Shaping a minibinder for a DUF1858 domain

A leucine sits just beyond a pair of cysteines in the target, a DUF1858 domain-containing protein from the Terrabacteria group. Around it, the site offers a methionine, histidines, a glutamate and a helix bearing glutamines and a valine. The binder is a helical miniprotein of 89 residues. All structures and outcomes here are computed, and none has been checked by experiment.

Target sequence: MVTKDMLIADVLKLGNQEELAATLMGFGMHCLGCMLAHGETIEQAAQVHGLNPDEIVEALNKVIAK

Starting binder: SRFRRRAREVREVFDRRFGDSPEGEEGSPTIERIGEFDGSNRRLARILLRRSRMLLEFVEEMEEDEEIREMFRDFFEDAEEILERAANQ

Predicted starting complex, target first:
Amino acid sequence: MVTKDMLIADVLKLGNQEELAATLMGFGMHCLGCMLAHGETIEQAAQVHGLNPDEIVEALNKVIAK
Amino acid sequence: SRFRRRAREVREVFDRRFGDSPEGEEGSPTIERIGEFDGSNRRLARILLRRSRMLLEFVEEMEEDEEIREMFRDFFEDAEEILERAANQ
């Protein structure tokens, strides 16, 4: 189960990486492996992008629950 | 503010020159957030400071036009001063 204080790198290990990455890209997070976003939590990256981390976490957990 | 407007102009140049790279896709919102930064959020300042330093290194390596490199350098150096002050409060 994903929480907003989890590292993006750790979240991608919790399910199908391609689907989870596509979900993040759908929110506007376009590079998950680049140095800029590497080592950030969902909450931290969401703040940079001006996004609500709760919505992102909800979408990620739906992907994982499949 | 003048810094926010400057950040928008810098972001437009950044997008034209680097928008297709992974760093470009994450750098654009970083520059926007730097321009909107109000000086009060210490944690955000630290995140933006780390990203700003990485973006400057990227531009110094990838941008061949010295005038454009200098524009980015001047912006990121001013941004770092603002962000360091907030991060260390």

The binder meets the target with its second and third helices. From the second, E26 hydrogen-bonds to the target's H30 backbone and to H49, while R33 bonds to the backbone of the target's Q47 and V48. From the third, R50 and R51 form salt bridges with the target's E40, and M54 and L55 rest on its L36. Edits always refer to the binder, and each trial is compared with the baseline, the best design so far.

What does E23L/E25S/M54I do to the starting design? Predicted affinity holds about steady. L23 settles against the target's L36, which E23 only grazed, S25 keeps the contact with H30, and I54 covers M35 and L36 as methionine did. This nonpolar patch seems to accept either side chain at 54, but the edits are not kept.

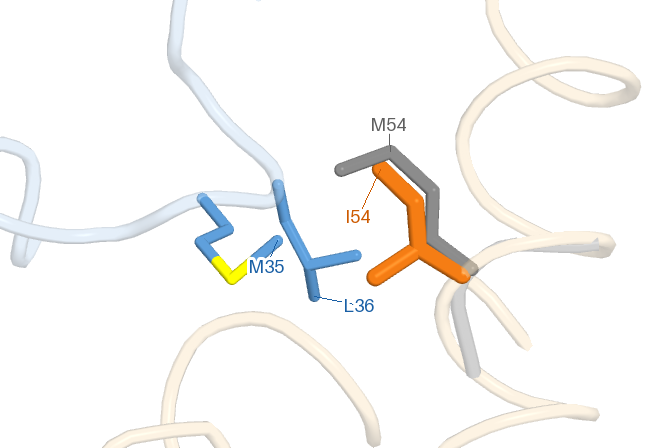
M54I beside the target's M35 and L36, with the old side chain gray, the new one orange and target residues blue. Each close-up shows one of several predicted models, with close polar atoms joined by dashes; some don't hold up in repeat predictions, and the text doesn't count them.

How does E26T/G27W/L55M fare? Predicted affinity falls sharply, and the model cannot place the binder reliably. Threonine is probably too short to span the target's H30 and H49 as E26 does. Tryptophan also adds great bulk near the target's L36, where methionine replaces a packed leucine.

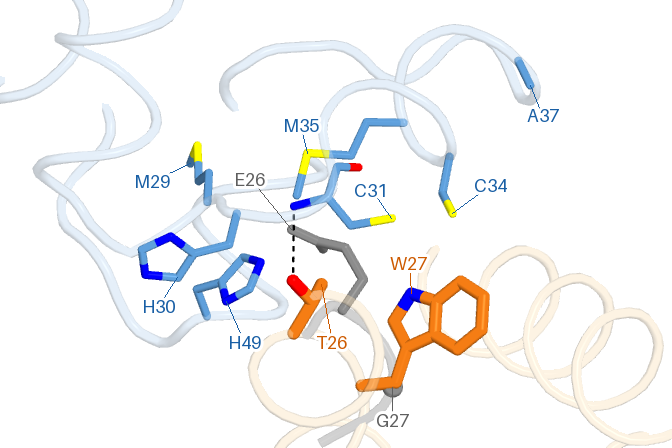
E26T and G27W with the target's H30, C31, C34 and H49.

Next comes E25I/E26Q/R50V: what follows? The set is predicted to destabilize the complex severely, leaving no trustworthy pose. Isoleucine changes a contact with the target's H30, and glutamine keeps E26's length without its charge. Valine can supply neither R50's salt bridge to the target's E40 nor its bonds to the M35 and L36 backbone.

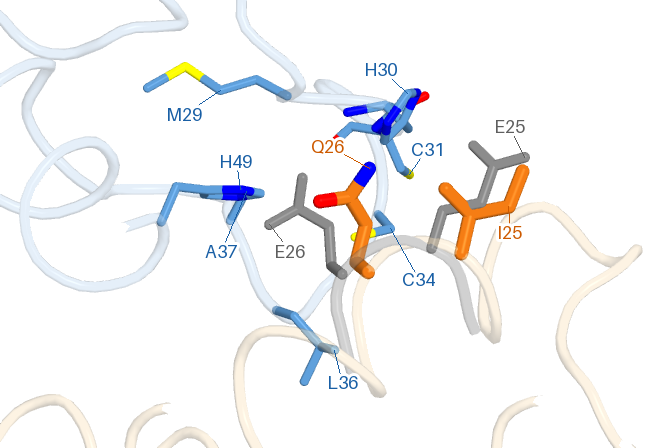
E26Q and E25I overlaid on the baseline pose, near the target's H30 and H49.

What about T30Y/R33Y/M54V? These edits are predicted to diminish binding greatly, and the binder's position becomes uncertain. Two large rings arrive near the target's V48, one displacing the arginine that bonds to the backbone there. Valine may also be too small to cover the target's M35 and L36.

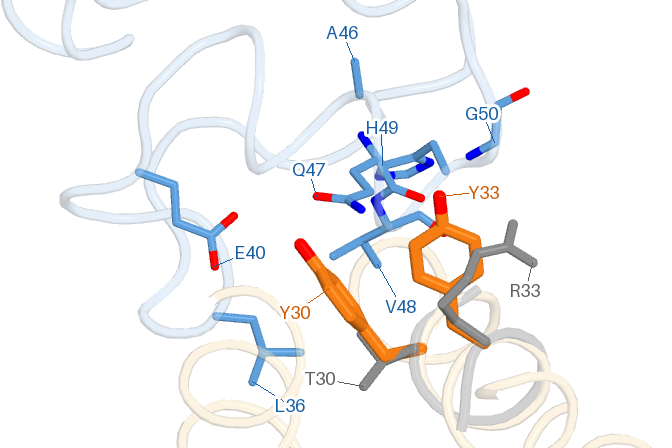
R33Y and T30Y overlaid on the baseline pose, near the target's Q47, V48 and H49.

Where does P22E/E26G/I47R lead? It brings a steep fall in predicted affinity, with no dependable pose. Glycine removes the side chain that links the target's two histidines. Charges also replace nonpolar contacts, those of P22 with the target's C31 and I47 with its Q44, so several losses may combine.

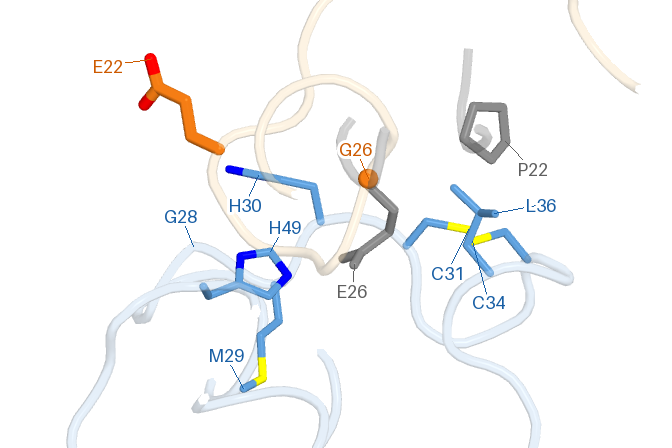
E26G and P22E overlaid on the baseline pose, near the target's H30, C31 and H49.

How does the complex respond to E25Y/R33M/L44F? It is predicted to be strongly destabilized, and no clear arrangement emerges. Methionine is long like R33 but cannot donate its hydrogen bonds. The new rings may also fit poorly where E25 meets the target's H30 and L44 meets its Q47.

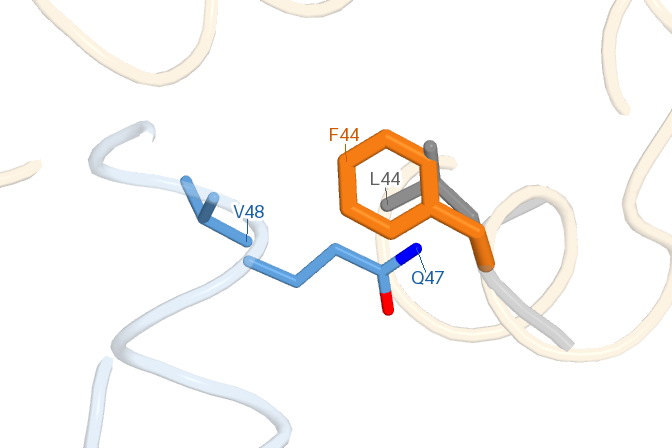
L44F overlaid on the baseline pose, beside the target's Q47 and V48.

What happens with R33Y/L44F/L55V? Predicted affinity drops far below the baseline, again without a reliable pose. Valine shortens a contact with the target's L36, and R33's bonds to the Q47 and V48 backbone are given up. Both aromatic edits have appeared before, but never alone, so their separate costs are unknown.

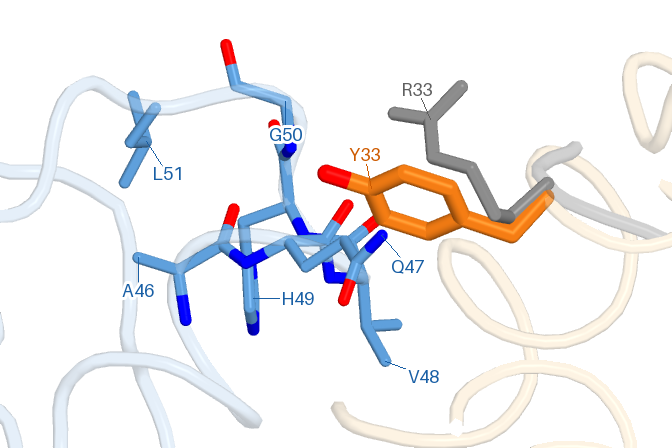
R33Y overlaid on the baseline pose, near the target's Q47, V48 and G50.

And L44V/L48Y/R50K? A large loss of binding is predicted, with the docking unresolved. Lysine keeps R50's charge but lacks the broad guanidinium group that can engage the target's E40 and backbone together. Valine offers the target's Q47 less surface, and tyrosine may crowd its V48.

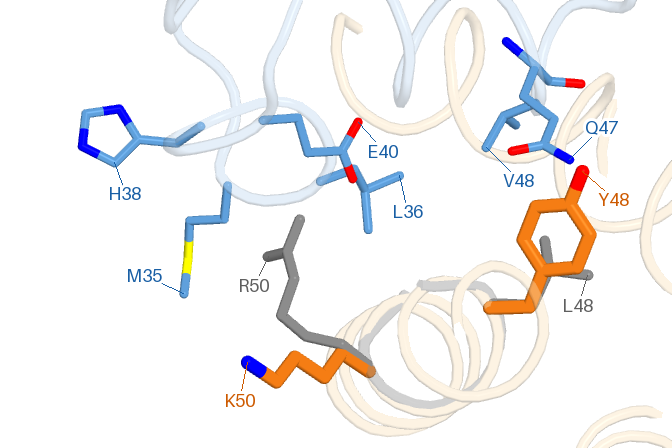
R50K and L48Y overlaid on the baseline pose, near the target's L36, E40 and V48.

What comes of E25S/P29I/E64D? Predicted affinity rises sharply. S25 still lies against the target's H30, I29 only brushes V48 and H49 where proline packed on H49, and loop position 64 makes no steady contact before or after. The gains appear elsewhere: the binder's E23 and F58 reach the target's M35, and I47 reaches its Q47. Removing a proline may let the second helix settle better, though that is an inference and no edit is isolated. All three carry forward as the new baseline.

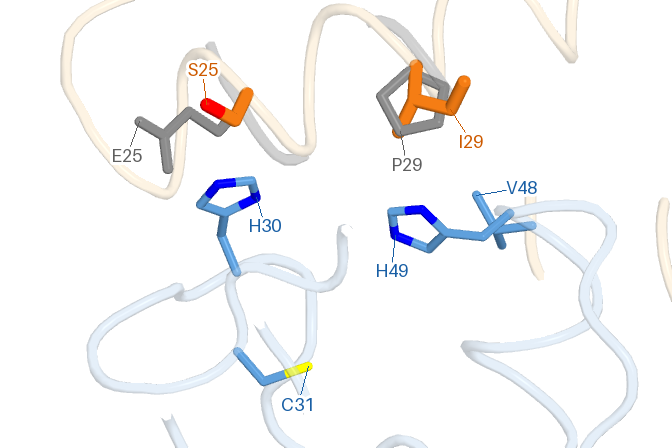
E25S and P29I with the target's H30, C31, V48 and H49.

From there, what does R43S/E61N/D74N do? It is predicted to boost binding. The binder's position 43 trades a salt bridge with the target's E43 for a hydrogen bond to Q47, a glutamine that L44 and I47 already touch. Positions 61 and 74 have no steady contact either way, and the binder's E23 loses M35. A short polar side chain may suit this edge, but the contacts do not fully explain the gain. These edits join the baseline.

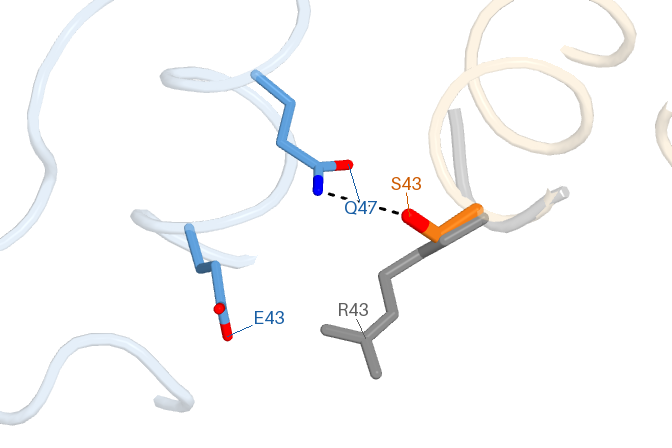
R43S with the target's E43 and Q47.

How does S25G/R33K/I47V compare? Predicted binding is greatly diminished. G25 lets go of the target's H30, K33 merely skims V48 and G50 without arginine's backbone bonds, and V47 keeps Q44 and V48 but loses Q47. The binder's P22 and E26 also come away from C34. Even chemically similar replacements seem to lack the reach this surface needs.

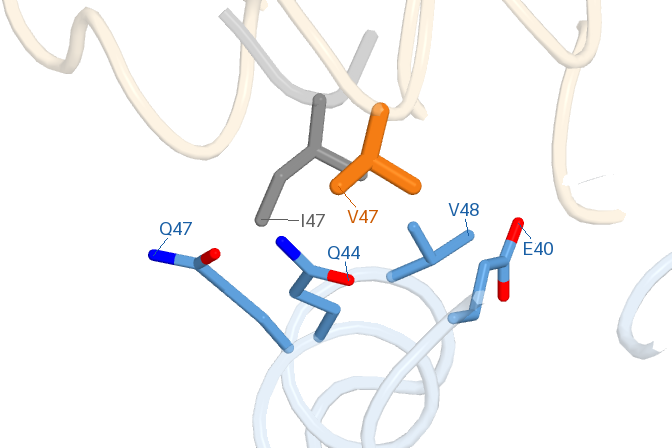
I47V with the target's Q44, Q47 and V48.

What is the effect of P22I/E23Y/I29L? The trio is predicted to destabilize the complex substantially. Y23 gains packing on the target's M35 and L36, and L29 adds H49 to V48, but I22 only grazes the C34 that proline rested on. The binder's S25 loses H30, and R33 loses its bond to Q47 and its packing on V48. The added bulk may shift the helix away from more valuable contacts.

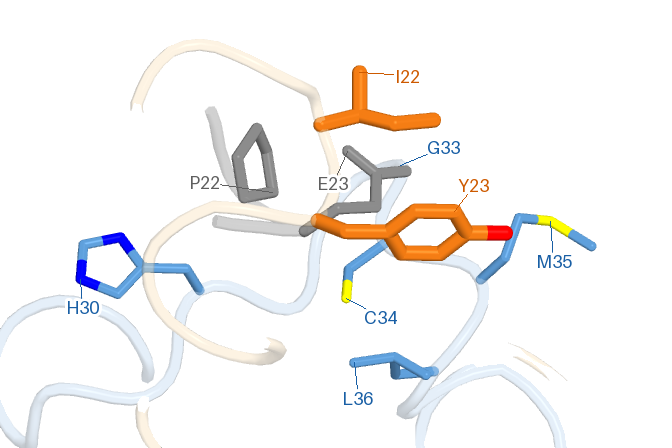
E23Y and P22I with the target's G33, C34, M35 and L36.

What if the edits are E26K/R33Q/R50E? Predicted affinity plunges, and no credible pose remains. Lysine cannot accept hydrogen bonds as E26 can at the target's H30 and H49, and glutamine shortens R33's reach. E50 would face the target's E40 with a like charge, probably turning attraction into repulsion.

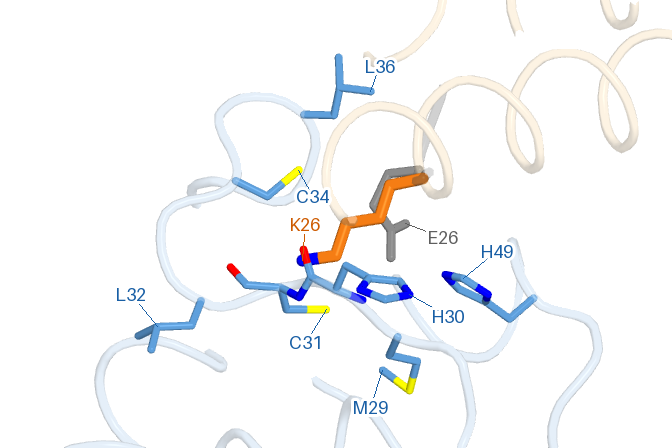
E26K overlaid on the baseline pose, near the target's H30, C34 and H49.

How does L44T/I47Q/R51M turn out? It is predicted to diminish binding heavily, leaving the placement in doubt. Polar groups replace the hydrocarbon that the binder lays across the target's Q44, Q47 and V48. Methionine might preserve R51's packing on V48, but cannot form its salt bridge to E40.

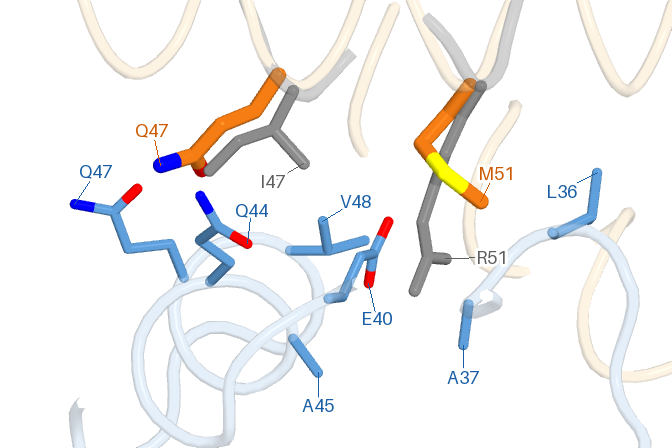
I47Q and R51M overlaid on the baseline pose, near the target's E40, Q44 and V48.

What does R33S/R50L/L55V bring? Predicted affinity falls a long way, with no convincing pose. Serine is probably too short to reach the target's Q47 and V48 backbone. Leucine cannot replace R50's bonds, now to the target's L36, H38 and E40, and valine trims the packing on L36.

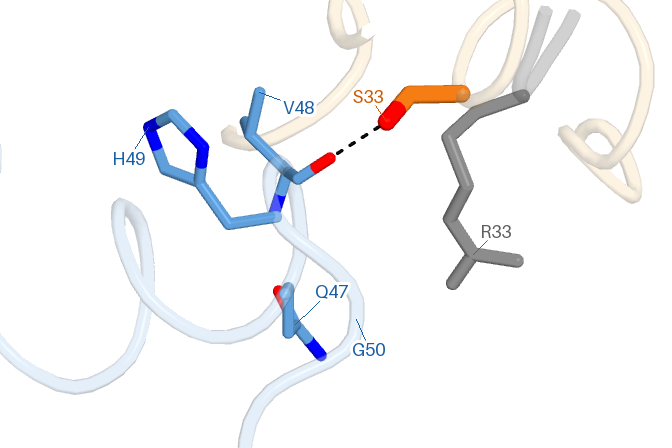
R33S with the target's Q47, V48, H49 and G50.

Where does R33T/R51K/L55R leave the complex? The model predicts marked destabilization and cannot settle on a pose. Threonine lacks R33's reach, and arginine puts a charge against the target's nonpolar L36. K51 could in principle still pair with the target's E40, but its own effect cannot be separated here.

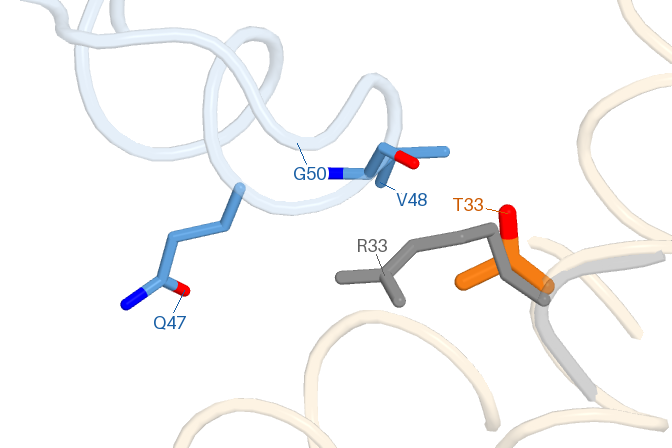
R33T overlaid on the baseline pose, near the target's Q47, V48 and G50.

What results from S25P/L44P/R50K? Binding is predicted to diminish drastically, and the pose is undetermined. Proline has no backbone NH, so it may distort both binding helices, where S25 meets the target's H30 and L44 its Q47. Lysine again offers fewer hydrogen-bond donors than R50.

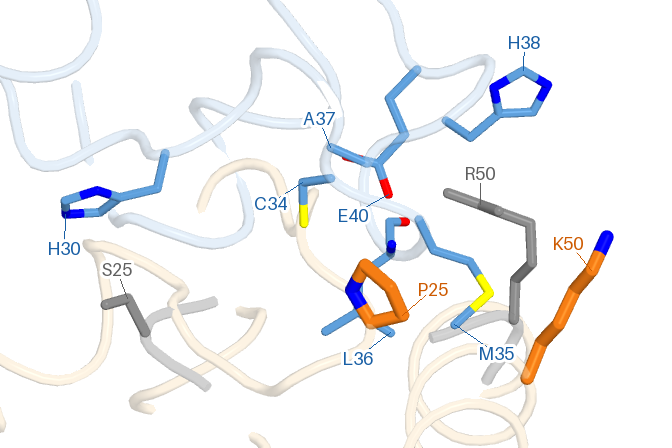
R50K and S25P overlaid on the baseline pose, near the target's H30, L36 and E40.

The best design overall carries E25S/P29I/R43S/E61N/E64D/D74N. Its predicted affinity is far above that of the start, and its interface is modelled with confidence.

Final binder: SRFRRRAREVREVFDRRFGDSPEGSEGSITIERIGEFDGSNRSLARILLRRSRMLLEFVENMEDDEEIREMFRNFFEDAEEILERAANQ

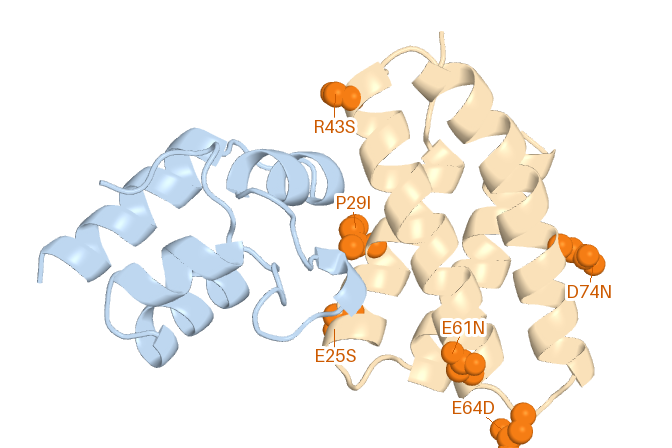
The whole final complex, with the target pale blue, the binder pale orange and side chains that differ from the start as orange spheres.

The predictions favor a binder with long polar anchors: glutamate at 26 for the target's H30 and H49, arginine at 33 for its Q47 and V48 backbone, and arginines at 50 and 51 for its E40. Every variant that changes one of these is predicted to bind far more weakly, though always with other edits alongside.

Around the anchors, the favored packing is nonpolar. The binder's M54, L55 and F58 cover the target's M35 and L36; I29, L44, I47 and L48 line the stretch from Q44 to V48; and P22 meets C34. Small serines at 25 and 43 serve the target's H30 and Q47. The predictions argue against shortening the anchors or altering their charge, putting polar groups at the packing positions, crowding in new aromatic rings, and adding prolines to the binding helices.